# Nanobody interface with ribosomal protein bL21

Target, bacterial large ribosomal subunit protein bL21: MIAVIETSGRQYIVEEGKKIVLQRVKKRNGDAVVFDKVLLISGTGAFEVGNPYLSKASVTGKIVRDTKKKITVWKFKSKVRYRKKKGYTNNYSEVLIESIKH

Starting nanobody (VHH), numbered sequentially along the chain: QVQLQESGGGLVQAGGSLRLSCAASGYTYGIYAYGWYRQAPGKEREFVAAIIGDEFTSYADSVKGRFTISRDNAKNTVYLQMNSLKPEDTAVYYCAAVRLDYRPREYWGQGTQVTVSS

In silico complex, binder last:
């Protein structure tokens, strides 16, 4: 069963038993999360399409870890090749999708 | 409005293959997802496969490894390649499409019969 959810202004395709990566949520590893903005569900006898959301639908997941990603930036000086790394950290949560209720 | 037309159904012996096609016409801009569903006599319509966006695919457990869904956006067509067919795959197969833009809607084809003889 697949759903399309909306959270933090972004859409995610989710499937039961699979992980997604989101902007970090304020929850500990092992905590449950619930997504109630569901746009689309597939996997039964029809597509279920929200306008814009399916009011009786929800997606439940579990936080499995926090993930940080860095972006490396190169700096150069005019006459000498100068290599300096400058990282930016973006915080994400990995969420295991446990159920799609509809 | 979107019209869907399935083709490629027919009679095939067990172990054989068929490729279903579903051509979308009309206002096809913004089709977000396609799906294949099937209904055997006396049973409820059940999910077979879906493709969401360009490449995210999902399958019913009963068809995993045997069926492949794909889409060709230039032709506004979705396909279902069905291999290793079993008599239990006998059903009317329906194509469905979804737009998720300003007014989300689902659209249905009229269905194509697939019959798998033993």
């Amino acid at each position: 069963m697949i759903a399309v959810i909306e959270t933090s202004g972004r859409q995610y395709i989710v499937e039961e038993g699979k992980k997604i990566v989101l902007q970090r949520v304020k929850k500990r590893n092992g905590d449950a999360v619930v997504f109630d903005k569901v746009l689309l569900i597939s996997g039964t006898g029809a597509f279920e399409v929200g306008n814009p959301y399916l009011s009786k639908a929800s997606v439940t997941g579990k936080i499995v870890r926090d993930t940080k990603k860095k972006i490396t930036v190169w700096k150069f000086k005019s006459k000498v090749r100068y290599r300096k790394k400058k990282g930016y950290t973006n915080n994400y949560s990995e969420v295991l999708i446990e159920s799609i209720k509809h | 409005q979107v019209q869907l037309q399935e083709s490629g159904g027919g009679l095939v012996q067990a172990g054989g293959s068929l490729r279903l096609s579903c051509a979308a016409s009309g206002y096809t801009y913004g089709i977000y997802a396609y799906g294949w569903y099937r209904q055997a006599p006396g049973k409820e319509r059940e999910f077979v496969a879906a493709i969401i966006g360009d490449e995210f695919t999902s399958y019913a457990d009963s068809v995993k490894g045997r069926f492949t869904i794909s889409r060709d956006n230039a032709k506004n067509t979705v396909y279902l390649q069905m291999n290793s067919l079993k008599p239990e795959d006998t059903a009317v197969y329906y194509c469905a499409a979804v737009r998720l833009d300003y007014r989300p809607r689902e659209y249905w084809g009229q269905g194509t019969q697939v019959t798998v003889s033993s």

All structures and outcomes here come from computational prediction, not from experiment.

## CDR2 and CDR3

The first mutant combines A50L, I52W and A96I. The binder's Ala50 and Ala96 rest against target Phe47, and its Ile52 against target Ile2 and Ile13. With these substitutions, engagement will likely be impaired relative to the starting design, which remains the baseline. The binder shifts: Trp52 meets target Val4, Leu39 and Leu40 and hydrogen-bonds to Gln11, while Leu50 adds target Ile2. Binder Tyr32 and Ala33 lose their partners, suggesting that the added bulk does not fit the original arrangement.

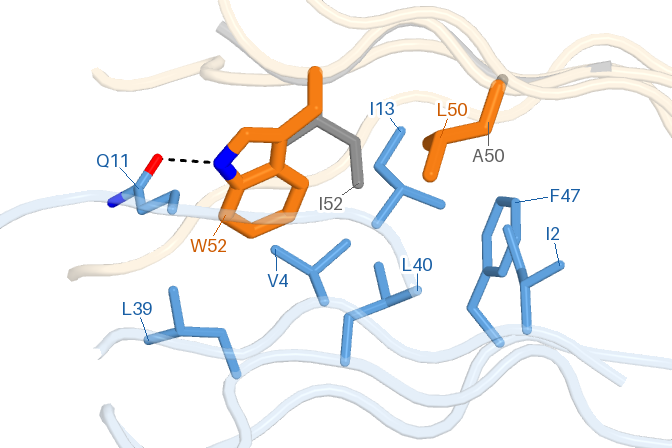
I52W and A50L near target Ile2, Gln11 and Phe47, with the old binder laid onto the new pose (old side chains gray, new ones orange, target residues blue). Throughout, dashed lines are the polar contacts of just the one model drawn; the description keeps to bonds found in a majority of the models.

R99K alters a CDR3 arginine that only grazes target Val49. The change is predicted to be neutral for binding and is not kept. Lysine grazes the same residue, as might be expected of a like-for-like charge at the edge of the interface.

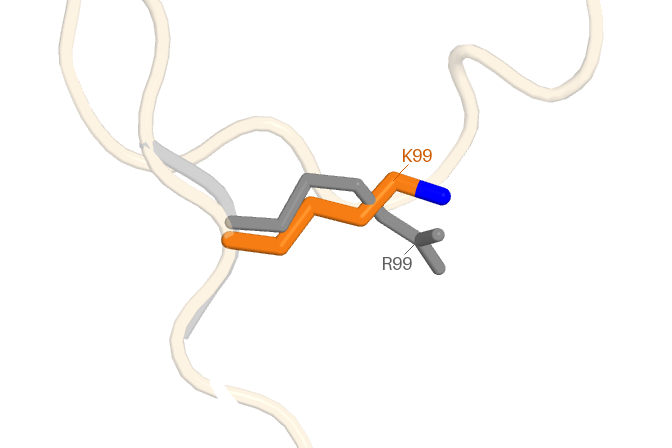
R99K, with no target residue close enough to be drawn.

I52G removes the CDR2 side chain lying against target Ile2 and Ile13. In terms of predicted binding, it is a large step backward from the baseline. No reliable pose emerges, probably because glycine leaves these hydrophobic strand residues uncovered and makes the loop more flexible.

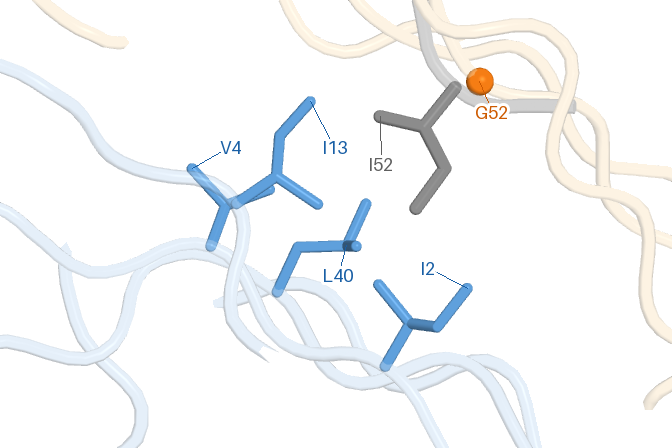
I52G with target Ile2, Val4, Ile13 and Leu40.

Next come I52T, F56T and L100Y. Binder Ile52 and Phe56 share target Ile2 and Ile13, while Leu100 skims target Leu39, Leu40 and Val49. This mutant's computed binding is far weaker than the baseline's, and it has no dependable placement. Small polar threonines are plausibly poor cover for isoleucines, though Tyr100 may also contribute.

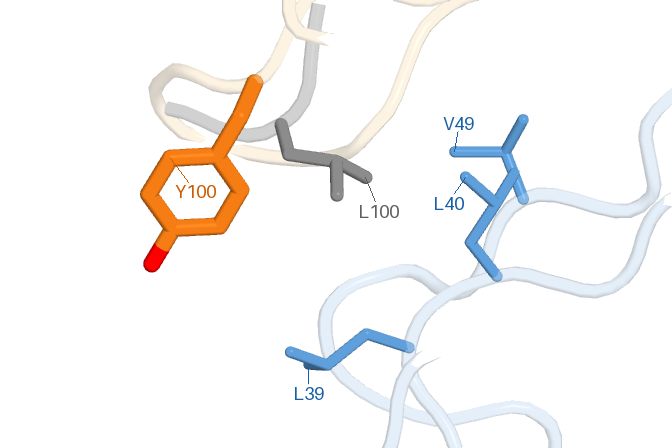
L100Y near target Leu39, Leu40 and Val49, with the mutant laid onto the earlier design's pose.

S58R, V98S and R99L replace a serine touching target Ile2, a valine nestled among target Leu40, Phe47 and Val49, and the peripheral arginine. The binder bearing them is predicted to engage much less tightly than the baseline, and its position is uncertain. Losing the valine's nonpolar surface is one possible cause, but the substitutions cannot be separated.

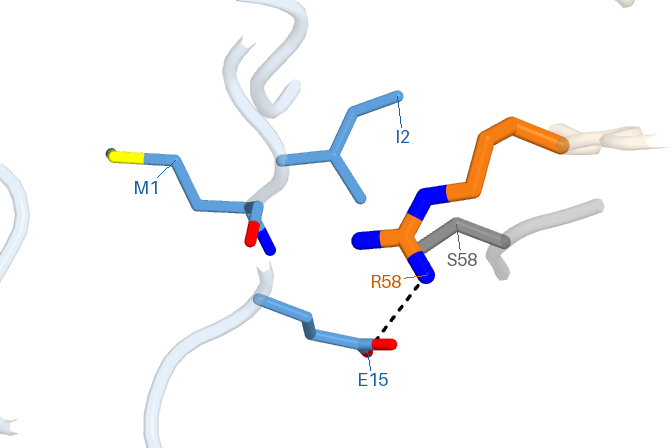
S58R with target Met1, Ile2 and Glu15.

## Contacts across the CDRs

Y34L, I52L and L100I involve the binder's light touch on target Phe47 (Tyr34), its cover of Ile2 and Ile13 (Ile52), and its glancing contact with Leu39, Leu40 and Val49 (Leu100). If it takes on all three, engagement will likely be impaired. Leu34 and Leu52 keep the same partners, and Ile100 moves to target Val4. Despite gains in CDR3, binder Tyr32 leaves target Leu40 and binder Arg45 loses its hydrogen bond to the target's Gly45 backbone, which may explain the decline.

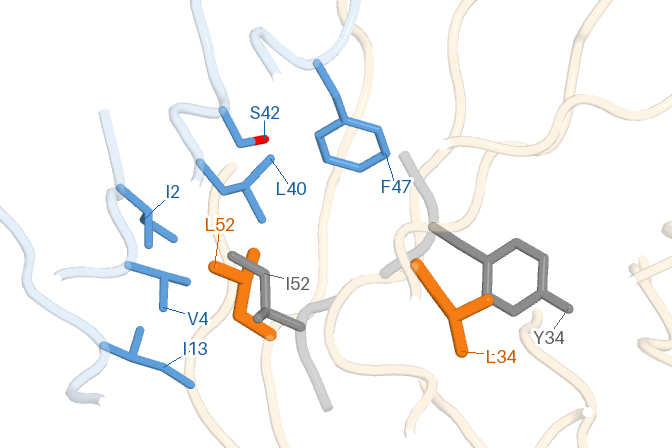
I52L and Y34L with target Ile2, Ile13, Phe47 and nearby residues.

In Y34F, F56I and P104M, the outgoing tyrosine brushes target Phe47, the phenylalanine covers Ile2 and Ile13, and the proline lies against Gly50 and Asn51. The combination is predicted to hurt binding. Phe34 remains marginal, Ile56 reaches only target Ile13, and Met104 turns to target Leu39, Leu40 and Val49. Isoleucine may lack the ring's breadth for spanning the strand patch, although it is not tested alone.

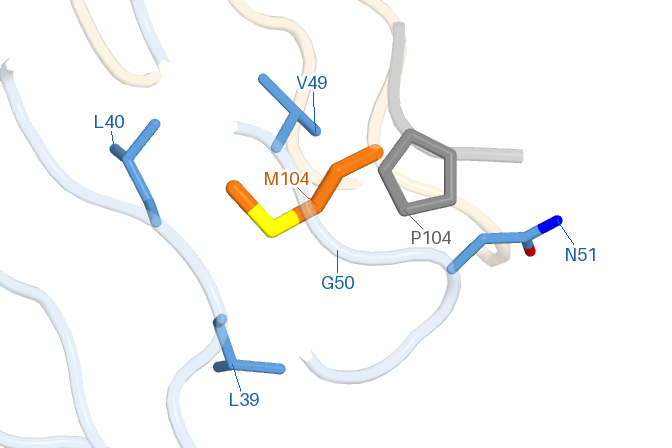
P104M with target Leu39, Leu40, Val49, Gly50 and Asn51.

## CDR3 and the target's Phe47 loop

V98M, P104S and E106F all fall in CDR3, where Val98 contacts target Leu40, Phe47 and Val49, Pro104 meets Gly50 and Asn51, and Glu106 just reaches Val49. For predicted binding, they are a major step backward. With no trustworthy pose, any cause is tentative: methionine may crowd the valine's site, or losing proline may loosen the loop.

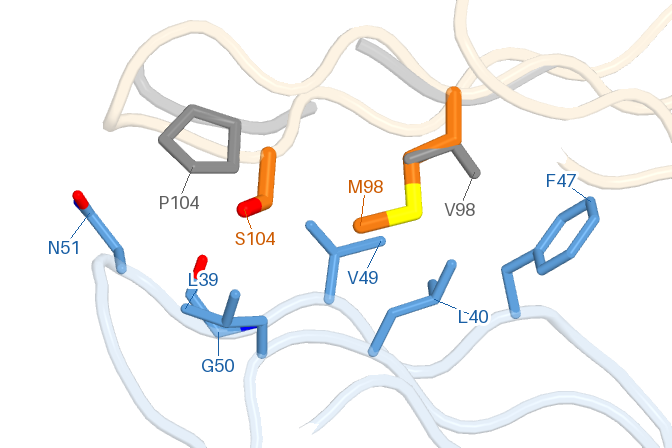
V98M and P104S near target Leu40, Phe47, Val49, Gly50 and Asn51, with the mutant laid onto the earlier design's pose.

A96M and V98L enlarge two binder residues that both touch target Phe47, with Val98 also meeting Leu40 and Val49. Modelled binding is far weaker than that of the baseline, and no convincing complex forms. The space around the target's ring may be too tight for both longer side chains.

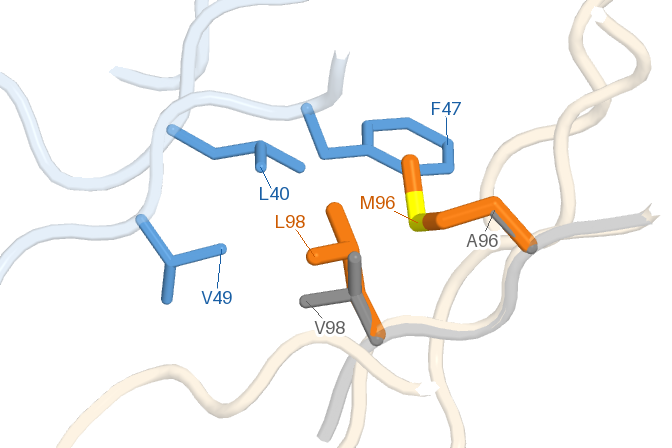
V98L and A96M near target Leu40, Phe47 and Val49, with the mutant laid onto the earlier design's pose.

A96S adds a hydroxyl to the alanine beside target Phe47. The binder bearing it is expected to engage more tightly, and it becomes the baseline. Ser96 still touches the ring, while the backbone hydrogen bond between binder Phe47 and target Thr44 disappears. Serine is apparently small enough to fit, but the contacts do not explain the gain.

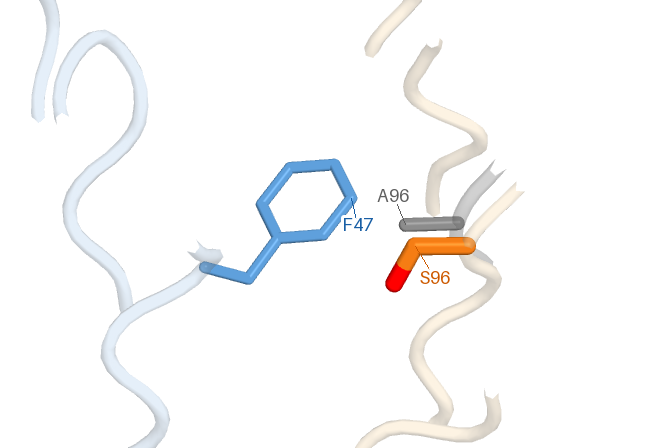
A96S beside target Phe47.

## CDR1 and the end of CDR3

Y32I replaces a CDR1 ring that, in the A96S baseline, leans on target Val4 and Leu40. With this substitution, engagement will likely be impaired. Ile32 only skims target Val4, Ile13 and Leu40. In the framework, Tyr37 loses packing against target Gly45 and Phe47, and Arg45 loses its backbone hydrogen bond. The tyrosine's reach may help seat the whole binder.

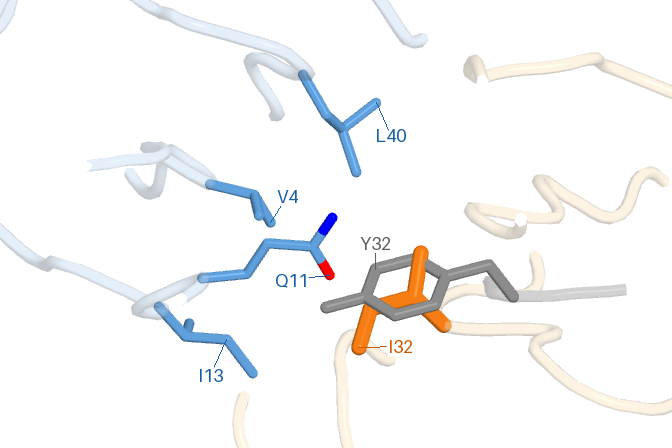
Y32I with target Val4, Gln11, Ile13 and Leu40.

E106R reverses the charge of a binder residue now resting against target Phe47. The change is predicted to hurt binding severely. Arg106 hydrogen-bonds to that residue's backbone, but the binder shifts, pulling its Tyr32 off target Leu40 and its Tyr37 off Gly45 and Ala46. In this setting, the new bond seems to come at the cost of the wider fit.

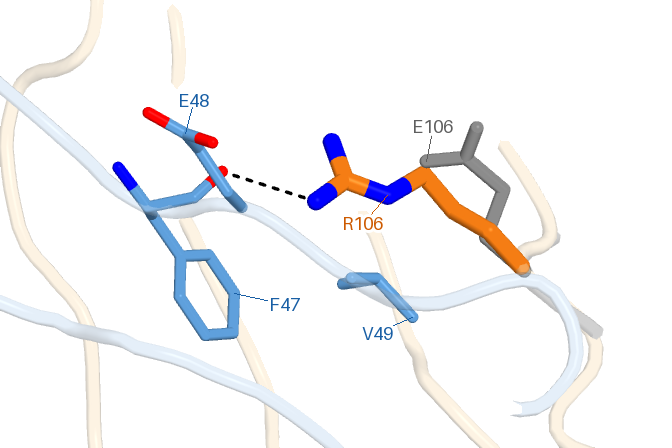
E106R near target Phe47, Glu48 and Val49, with the old binder laid onto the new pose.

Another mutant pairs Y32I with P104N. Binder Tyr32 contacts target Val4 and Leu40, while Pro104 now only brushes Val49, Gly50 and Asn51. In terms of computed binding, the pair is a step backward from the baseline. Asn104 hydrogen-bonds to the backbone of target Gly50 and Pro52, and Ile32 settles on target Ile13. The framework losses seen with Y32I alone recur, pointing to that substitution as the likely liability.

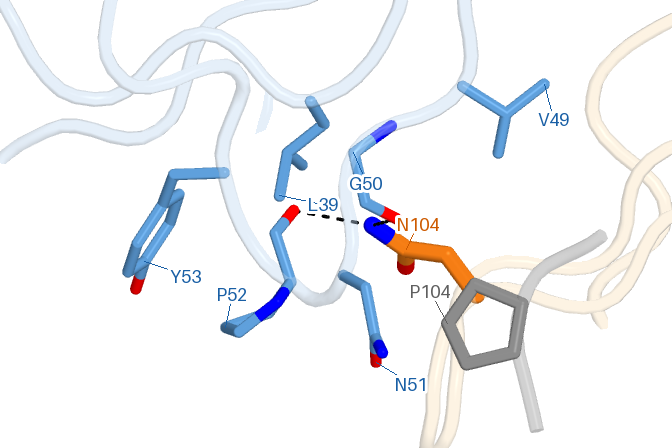
P104N with target Val49, Gly50, Asn51, Pro52 and nearby residues.

Y34N swaps a binder ring that has only slight contact with target Phe47 for a small amide. Predicted binding is far weaker than the baseline's. Asn34 is just as marginal, yet binder Tyr32 loses target Val4 and Leu40, and binder Tyr37 loses target Phe47. Tyr34 may therefore support neighbouring binder residues more than it grips the target.

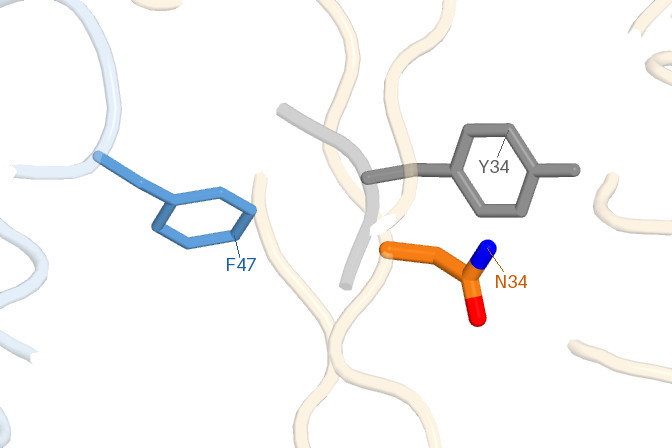
Y34N beside target Phe47.

## The strand patch and the loop edges

S58H and P104N replace the serine against target Ile2 and the proline skimming target Val49, Gly50 and Asn51. The binder bearing both is predicted to engage more tightly, and they join A96S in the baseline. His58 keeps target Ile2 and adds packing and a hydrogen bond with Ser42. Asn104 rests on target Val49 and Gly50 and bonds to the Gly50 backbone. Each plausibly satisfies a polar group bordering the hydrophobic surface, though neither is tested alone.

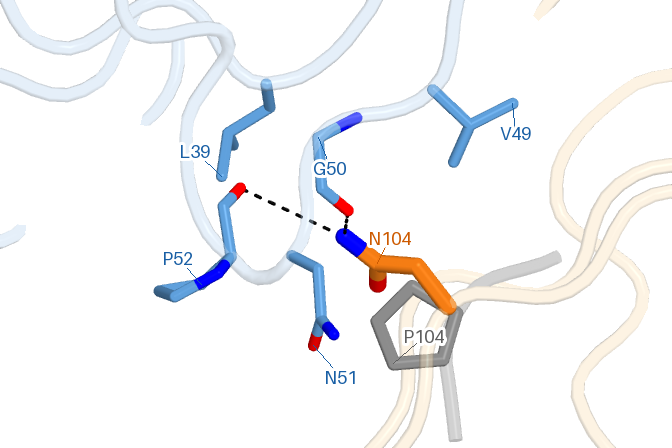
P104N with target Leu39, Val49, Gly50, Asn51 and Pro52.

I52V, D101G and E106R follow. Binder Ile52 covers target Ile2 and Ile13, Asp101 has no steady partner, and Glu106 now touches target Phe47 and hydrogen-bonds to its backbone. With these substitutions, engagement will likely be enhanced, and all three enter the baseline. Val52 and Arg106 retain their predecessors' contacts, and Gly101 also lacks a lasting partner, so the contacts leave the gain unexplained. Given its earlier result alone, E106R appears to depend on its surroundings.

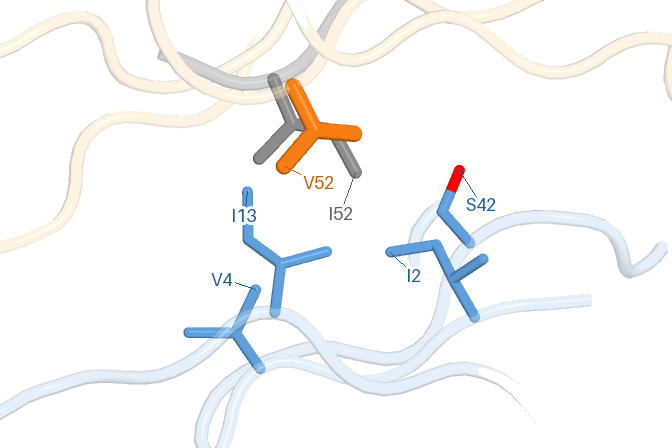
I52V with target Ile2, Val4, Ile13 and Ser42.

H58L replaces the histidine that contacts target Ile2 and hydrogen-bonds to Ser42. The change is predicted to hurt binding greatly, leaving no reliable pose. Leucine cannot form that bond and, unlike the original serine, offers nothing polar, which probably suits this edge of the patch poorly.

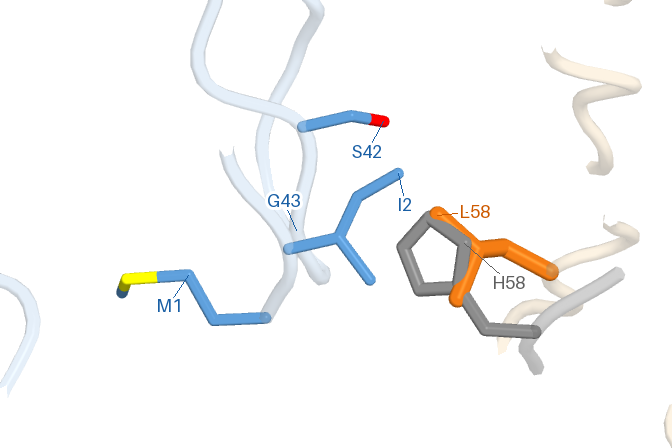
H58L with target Met1, Ile2, Ser42 and Gly43.

A33F and L100F put rings in place of an alanine against target Phe47 and a leucine grazing target Leu39 and Val49. For modelled binding, this is a large step backward from the baseline, and the binder cannot be placed with confidence. Phe33 may crowd the target's ring, though Phe100 could share the blame.

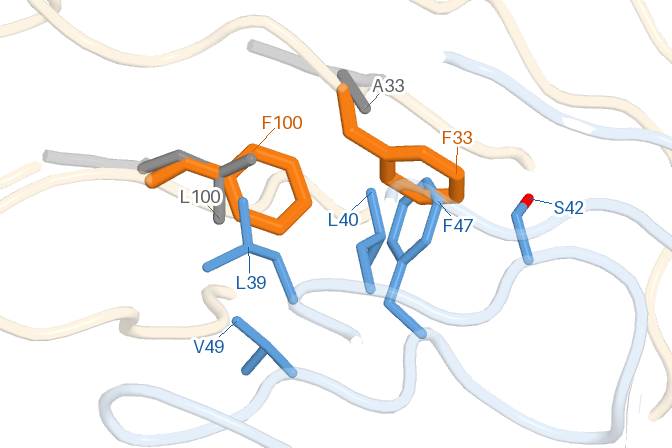
A33F and L100F near target Leu39, Phe47 and Val49, with the mutant laid onto the earlier design's pose.

## What the target favors

The best design carries I52V, S58H, A96S, D101G, P104N and E106R. Its interface is confidently modelled, and its predicted binding is far better than that of the start.

Final sequence: QVQLQESGGGLVQAGGSLRLSCAASGYTYGIYAYGWYRQAPGKEREFVAAIVGDEFTHYADSVKGRFTISRDNAKNTVYLQMNSLKPEDTAVYYCSAVRLGYRNRRYWGQGTQVTVSS

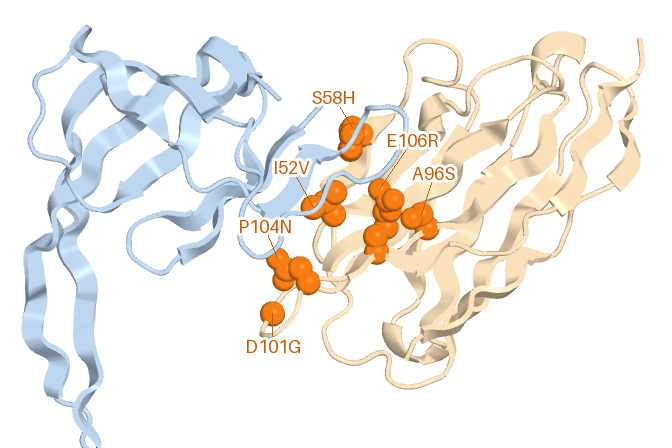
The final complex, with the target pale blue, the binder pale orange and side chains that differ from the start as orange spheres.

The predictions favor enclosing target Phe47 with compact binder residues: Ala33, Ala50, Ser96 and Val98, the last also reaching target Leu40 and Val49. The same target loop is held by framework Tyr37 and Arg45, which hydrogen-bond to its backbone, and by binder Phe47 and Trp108, which lie against target Gly43 and Ala46.

On the target's strands, Ile2 and Ile13 appear to want a branched hydrophobe, valine or isoleucine, at binder position 52 and an aromatic ring at 56. Tyrosines are favored at binder 32, against target Val4, and at 34, seemingly for support. The margins suit hydrogen-bonding side chains: binder His58 for target Ser42, and Asn104 for the backbone of target Gly50 and Pro52.

The predictions argue against glycine at binder 52, leucine at 58, and added bulk at 33, 50, 96 or 98, although that bulk is only tried in combinations. Arg106 is disfavored with A96S alone and is accommodated only alongside the other retained substitutions.